# Editing a nanobody against a DUF1080 domain-containing protein

The target, a DUF1080 domain-containing protein from a Gemmatimonadota bacterium: MATHLSPEEQAEGFTPLFNGTDLNDWRIIGPEEGWEVQNGLIVCNGEGRGWIRPKAMYTDFVLRLDYRNSAGGNSGIFLRTSEEGRPAYQGMEIQIYDVPHDPLNNKSNGAIYDAVAPTSDPSHPAGEWNSIEVSCQGTMVNVIINGREVISCDTSKHPDLKDRLKTGYIGLQNHRSPIDFRNVRIKVS

The starting nanobody, numbered sequentially along its chain: QVQLVESGGGLVQAGGSLRLACIASGRLTSISEIAWFRQAPGKEREFVAAINWGDGDTYYGESVKGRFTISRDNAKNTVYLQMNRLKPEDTAVYFCAAIEYAFGRETDASEYDFWGQGTQVTVSS

Computed backbone of the complex, before any changes:
């Protein structure tokens, strides 16, 4: 199924990042065998390691996508990152992780990885779809999962985030566990 | 392909020091971490130390923290393990290992893609 925009999203200026049929407009970083497109889904099968990204760089944006994790699955969304170095630290990573934490910490699902813990984890069980929105506007980063805001962070005030890249790639992580993505769309601000 | 060749192992008295080297060659542009693991007889491989190829971040196993130092020479594609205040318990085969496309610190041997043949370190009492 192709990425579909609601009438509201079209009016707001959202455009598809994933065409629903192939990854021709994307670049695969690492082994290609870990990534497939099936029935409108970006399928990470967990083979290899690496990430995929659209070809363009982004500065200010709102990103929306759905993800369906496996039990105990580990993945993430890279923001404003580089192909050189560690993508989670050159830019940022929004953690996707099917392991409950109590208390929540900076490695929990929805965290800015290794920096900012989420305020809640509203994710559905493994095997179910989750809806996530990530907003990067200047130094502000906001994350909404299943309609609940879990991150509201001024990165300029965080010692580990203030010097991260402000322009770079968006990416989806293969950390050797299965995960599906769909409906990847973006509004450039 | 990445190839890793260790050197510098040998026999040393307890309290002594030894410096291992790991020379990396081949296609290095995708390498994230180079690490040392060790394996004593009858035991599983244990994480010793690692260094991030890009930013130089270093991290250590608890049993060696404060005694061992990992470093690299960018010009020579070589990673060193300086081992100080050696103990008989440090006796093991030491392996250099590398991982591609890692996203953070990796201490699990099963995550590492490329391995050297190992170098023996023996610490006498």
């Amino acid at each position: 199924m192709a990425t579909h925009l609601s009438p509201e999203e079209q009016a707001e200026g959202f455009t598809p990042l994933f065409n629903g049929t192939d990854l021709n407009d994307w670049r695969i970083i690492g082994p290609e065998e870990g990534w497939e497109v099936q029935n409108g889904l970006i399928v990470c099968n967990g083979e290899g390691r690496g990430w995929i990204r659209p070809k363009a760089m982004y500065t200010d944006f709102v990103l929306r996508l759905d993800y369906r994790n496996s039990a105990g699955g580990n993945s993430g969304i890279f923001l404003r990152t580089s192909e050189e170095g560690r993508p989670a630290y050159q830019g940022m990573e929004i953690q996707i992780y099917d392991v409950p934490h109590d208390p929540l910490n900076n490695k929990s699902n929805g965290a800015i990885y290794d920096a900012v813990a989420p305020t809640s984890d509203p994710s559905h069980p493994a095997g179910e779809w989750n809806s996530i929105e990530v907003s990067c506007q200047g130094t502000m980063v906001n994350v909404i999962i299943n309609g609940r805001e879990v991150i509201s962070c001024d990165t300029s005030k965080h010692p580990d985030l203030k010097d991260r890249l402000k322009t770079g790639y968006i990416g989806l992580q293969n950390h050797r566990s299965p995960i599906d993505f769909r409906n990847v769309r973006i509004k450039v601000s | 392909q990445v190839q890793l060749v260790e050197s510098g192992g040998g026999l040393v008295q307890a309290g002594g020091s030894l410096r291992l080297a790991c020379i990396a060659s081949g296609r290095l542009t995708s390498i994230s971490e180079i690490a040392w693991f060790r394996q004593a007889p009858g035991k599983e491989r244990e994480f010793v130390a690692a260094i991030n190829w890009g930013d130089g971040d270093t991290y250590y196993g608890e049993s060696v923290k404060g005694r061992f130092t990992i470093s690299r020479d960018n010009a020579k594609n070589t990673v060193y393990l300086q081992m100080n205040r050696l103990k008989p318990e440090d006796t093991a085969v030491y392996f250099c290992a590398a991982i591609e496309y890692a996203f953070g610190r990796e201490t699990d041997a099963s995550e590492y893609d490329f391995w050297g043949q190992g170098t023996q370190v023996t610490v006498s009492s």

All structures and binding changes here are computed predictions, with no measurements to confirm them.

Mutant 1. What does S110->Q do in the binder's CDR3, where serine grazes target R176? Prediction: the edit is tolerated. Glutamine makes equally little contact, so its extra length seems to go unused. The starting design remains the template.

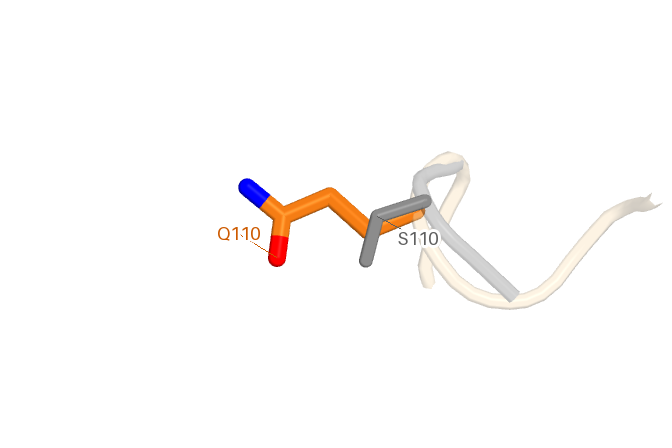
S110->Q, with the old side chain gray and the new one orange; target residues, blue in these close-ups, are too distant to draw. Each close-up shows one of several predicted models, with close polar atoms joined by dashes; a bond that most other predictions lack is treated as absent in the text.

Mutant 2. CDR3's E100 hydrogen-bonds through its backbone to target R49. What follows from E100->L? Prediction: the modelled interface holds steady. Leucine keeps the bond, which needs no particular side chain. The template stays.

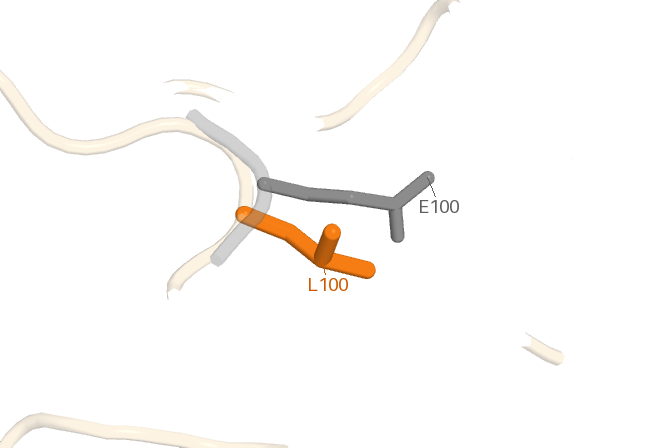
E100->L, with no target residue near enough to draw.

Mutant 3. How does D55->E in CDR2 combine with E111->K in CDR3? D55 brushes target R86, while E111 forms salt bridges with target R49 and R176 and a backbone hydrogen bond to R49. Prediction: affinity decreases, and the pair is dropped. No reliable pose emerges. Lysine facing arginines is a plausible cause, though the edits are not separated.

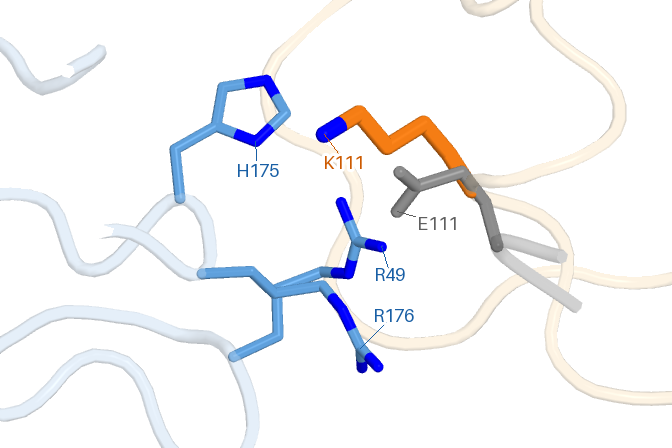
E111->K with target R49, H175 and R176.

Mutant 4. What if E100->L, at the backbone link to target R49, joins A109->P, at a CDR3 site without lasting target contact? Prediction: affinity is about the same, leaving the template in place. The backbone bond survives, and the loop apparently accommodates a rigid proline that stays off the target.

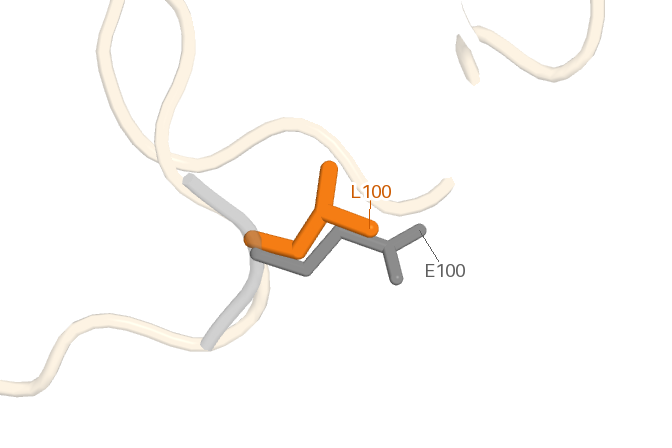
E100->L, with no target residue in drawing range.

Mutant 5. CDR3's Y101 rests against target G30, P31 and R49, while F103 fills a pocket of target R49, G50, W51, F78, P87, Q173, N174 and H175. What do Y101->E and F103->Q bring? Prediction: the modelled interface deteriorates, and both are discarded. The pose is uncertain. Removing both rings probably sacrifices packing, but neither edit can be blamed alone.

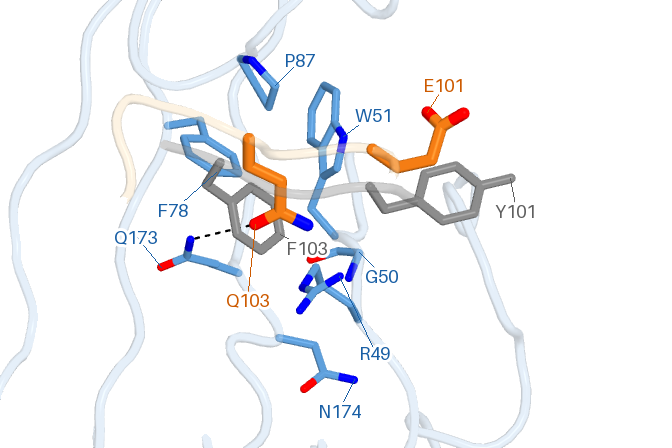
F103->Q and Y101->E with target R49, G50, W51, F78, P87, Q173 and N174.

Mutant 6. What about F103->M in that pocket, with S110->N at the fringe near target R176? Prediction: the pair is tolerated, without displacing the template. Methionine packs against target G50, W51, F78, P87 and Q173 and makes a backbone-to-backbone hydrogen bond with A88, while N110 stays peripheral. Binder E106 and E111 gain contacts with target H175. The pocket seems not to require an aromatic ring.

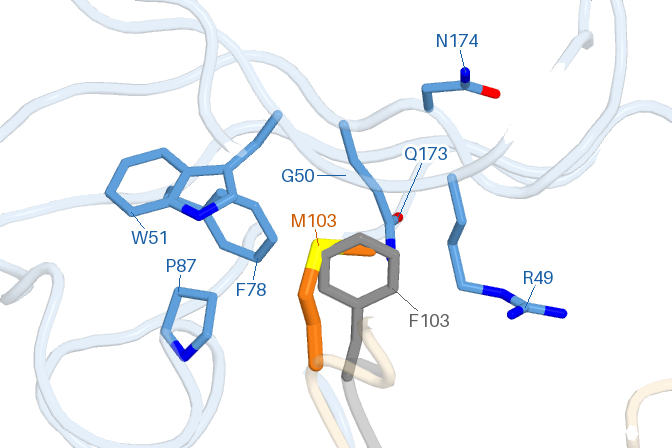
F103->M with target R49, G50, W51, F78, P87, Q173 and N174.

Mutant 7. How does E100->L fare with S110->K, given E100's backbone bond to target R49 and S110's light touch on target R176? Prediction: affinity hardly moves, so the template stands. L100 now only skims R49, while K110 makes a backbone hydrogen bond to R176. The loss and gain may offset each other.

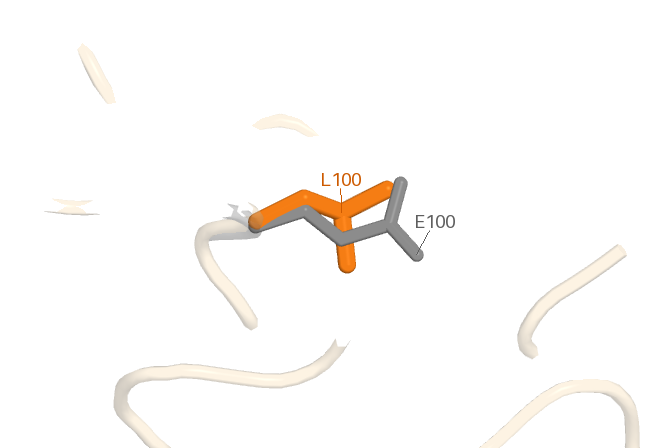
E100->L, with no target residue close enough to show.

Mutant 8. CDR1's E33 forms a salt bridge with target R86, and CDR3's G104 lightly contacts target R86 and Y89. What comes of E33->D with G104->R? Prediction: the modelled interaction gets stronger, and this becomes the template. D33 keeps the salt bridge. R104 packs against target Y89 and Y113, pairs its charge with E93 and hydrogen-bonds to Q173. Arginine likely fills space that glycine left empty, although its effect is not isolated.

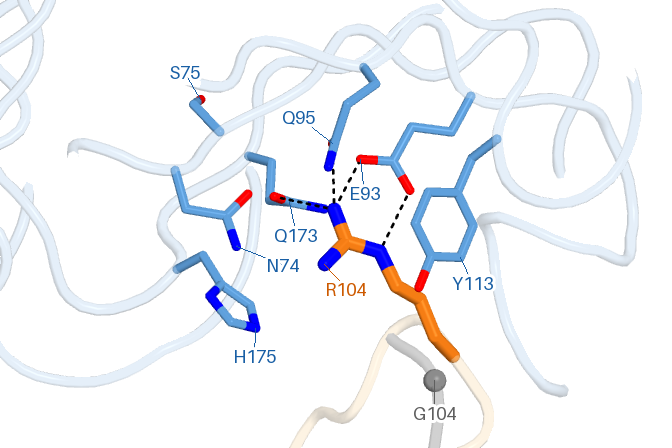
G104->R with target N74, S75, E93, Q95, Y113, Q173 and H175.

Mutant 9. What happens with E100->W and D113->Y in CDR3? E100 has its backbone bond to target R49, and D113 forms salt bridges with target R49 and R176. Prediction: the pair is damaging and is set aside. W100 scarcely meets R49, while the new tyrosine leans on R176 and hydrogen-bonds to the backbone of target G48. Binder E111 loses its backbone bond to R49, though Y101 and E106 gain links there. These may not repay the loss of aspartate's charge.

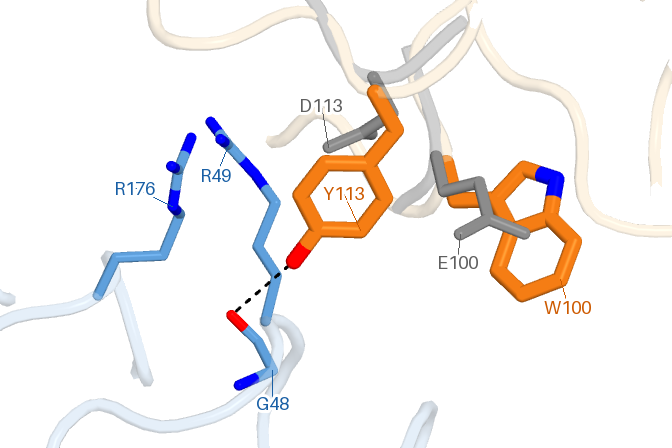
D113->Y and E100->W with target G48, R49 and R176.

Mutant 10. A109 has no persistent target contact, and S110 only brushes target R176. Does adding charges through A109->E and S110->K matter? Prediction: the modelled interaction is essentially unchanged, and the template is retained. Neither residue gains a partner, suggesting that both mostly face solvent.

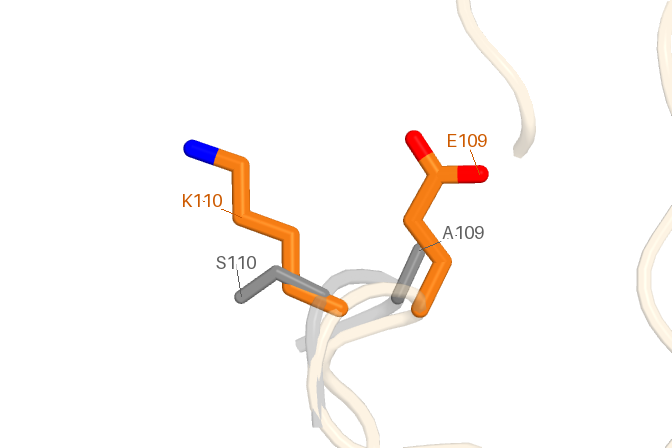
S110->K and A109->E, with no target residue near enough to draw.

Mutant 11. In CDR3, A102 grazes target R49, R86 and P87, and E106 grazes target H175. What is the effect of A102->G with E106->M? Prediction: affinity decreases sharply, and the edits are dropped. There is no dependable pose, and such light contacts do not explain the loss. Glycine might loosen the loop, or the missing acid might matter.

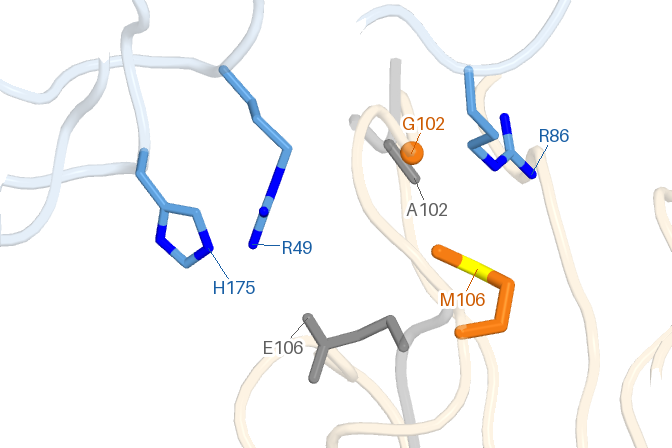
A102->G and E106->M with target R49, R86 and H175.

Mutant 12. CDR2's D57 packs against target R86 and forms a salt bridge with it, while F103 occupies the pocket by target W51 and F78. How do D57->W and F103->R perform? Prediction: the modelled interface deteriorates badly, so the template stays. No convincing pose is found. Losing the salt bridge and forcing a charge into a partly nonpolar pocket could each contribute.

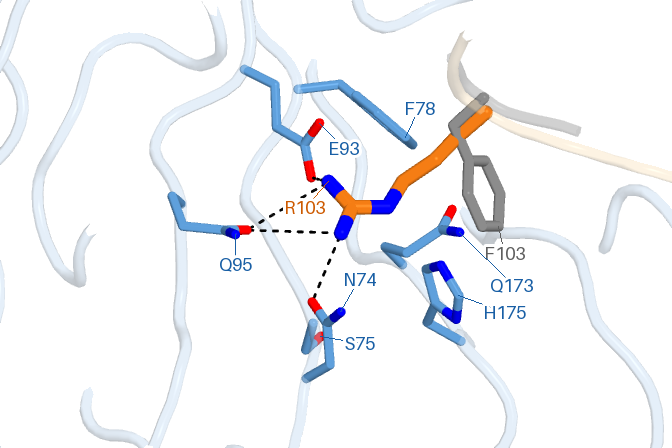
F103->R with target N74, S75, F78, E93, Q95, Q173 and H175.

Mutant 13. Binder D33 and D57 both form salt bridges with target R86. Where do D33->H and D57->Y lead? Prediction: the modelled interaction gets weaker, and neither edit is kept. H33 hardly reaches R86, Y57 has no stable contact, and binder N52 loses its packing on R86. Binder R105 gains a salt bridge with target D114, apparently too little to replace the acids.

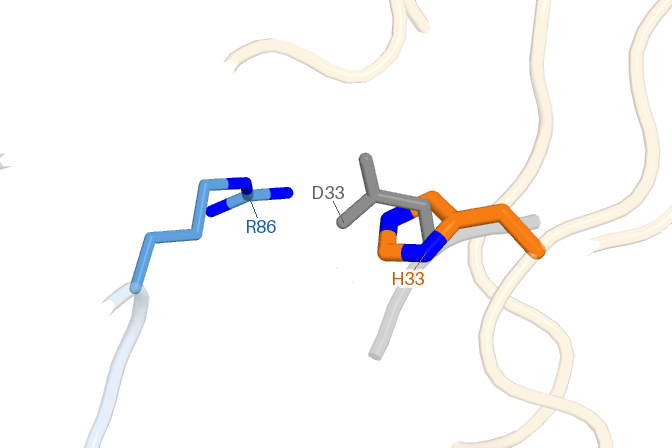
D33->H with target R86.

Mutant 14. CDR1's S30 makes no steady target contact, while CDR3's R105 lies against target Y89 and the like-charged R86. What do S30->G and R105->T change? Prediction: the pair boosts binding and enters the template. T105 hydrogen-bonds to R86, binder D55 gains a hydrogen bond to target Q90, and the new glycine stays clear of the target. Relief of charge repulsion is a likely reason, though a contribution from glycine cannot be excluded.

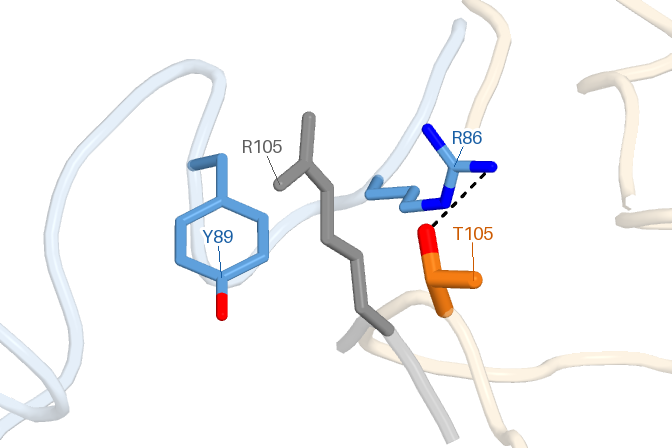
R105->T with target R86 and Y89.

Mutant 15. What does F103->T do alone? The ring currently contacts target R49, G50, F78, P87, Q173, N174 and H175, and the backbone bonds to A88. Prediction: the modelled interface improves greatly, making this the template. Threonine packs against target G50, W51, F78 and P87, keeps the A88 bond and hydrogen-bonds to Q173. Binder R104 gains hydrogen bonds to target N74, Q95 and Q173. Threonine's methyl and hydroxyl seem to suit the mixed pocket, and its small size may let R104 settle in.

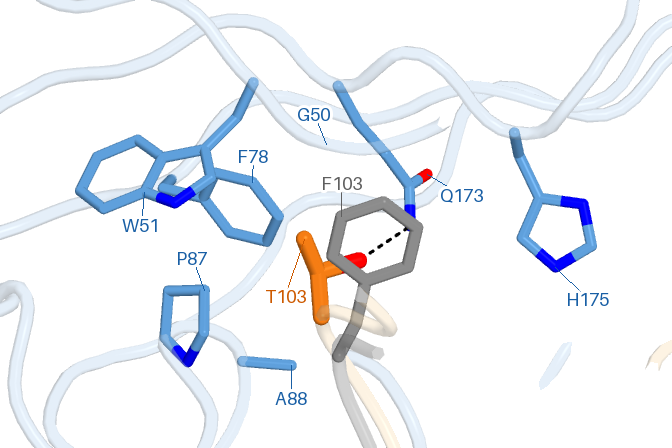
F103->T with target G50, W51, F78, P87, A88, Q173 and H175.

Mutant 16. CDR2's N52 sits against target G85 and R86, and CDR3's I99 against target R49. What results from N52->L with I99->L? Prediction: the pair diminishes binding and is not adopted. L52 retains only R86, and L99 has little contact with R49. Binder D55 loses target G85 and Q90, and D57 loses its salt bridge with R86. Despite new contacts from binder R104 and T105, a disturbed CDR2 may account for the decline.

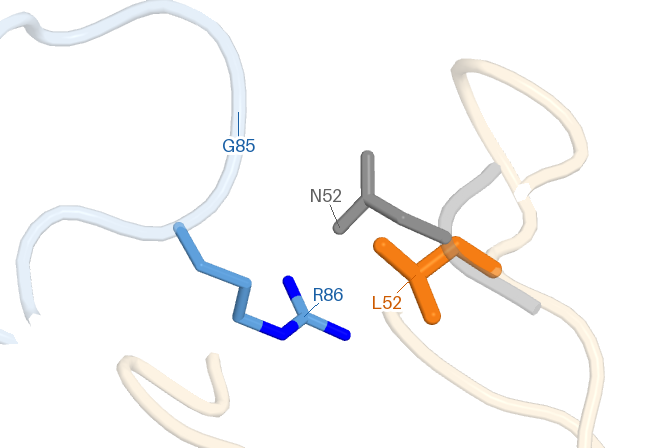
N52->L with target G85 and R86.

The best design is mutant 15, which carries S30->G, E33->D, F103->T, G104->R and R105->T. Its modelled interface is confident, and its predicted binding is far better than the starting design's.

Its sequence: QVQLVESGGGLVQAGGSLRLACIASGRLTGISDIAWFRQAPGKEREFVAAINWGDGDTYYGESVKGRFTISRDNAKNTVYLQMNRLKPEDTAVYFCAAIEYATRTETDASEYDFWGQGTQVTVSS

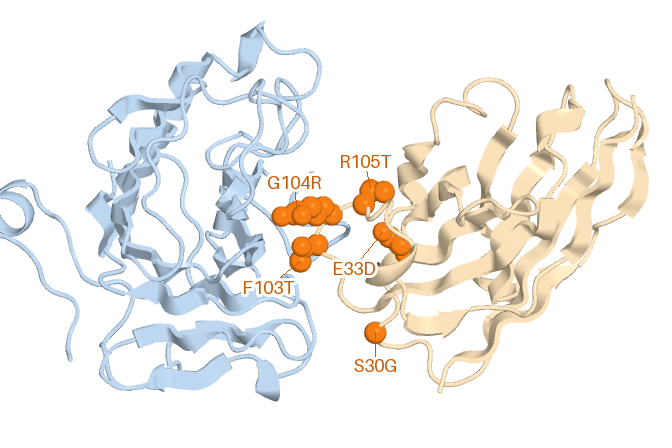
The whole final complex, with the target pale blue, the binder pale orange and side chains that differ from the start as orange spheres.

What does this target want? The predictions favor acids facing its arginines: binder D33 and D57 at target R86, and binder E111 and D113 at target R49. Binder I99 and Y101 add packing on R49, while N52 and D55 cover the target's G85 loop. At binder 103 they favor small, partly polar threonine in the pocket by target W51, F78 and Q173, the only gain traced to a single edit. Beside it, they favor a long, positive arginine at 104 reaching target E93, and a neutral hydrogen-bonding residue at 105.

Binder positions 109 and 110 appear permissive, and 100 accepts leucine. On the evidence of paired edits, the predictions argue against replacing the bridging acids with aromatic or positive residues, putting a positive charge at 103 or 105, or changing A102 and E106 together.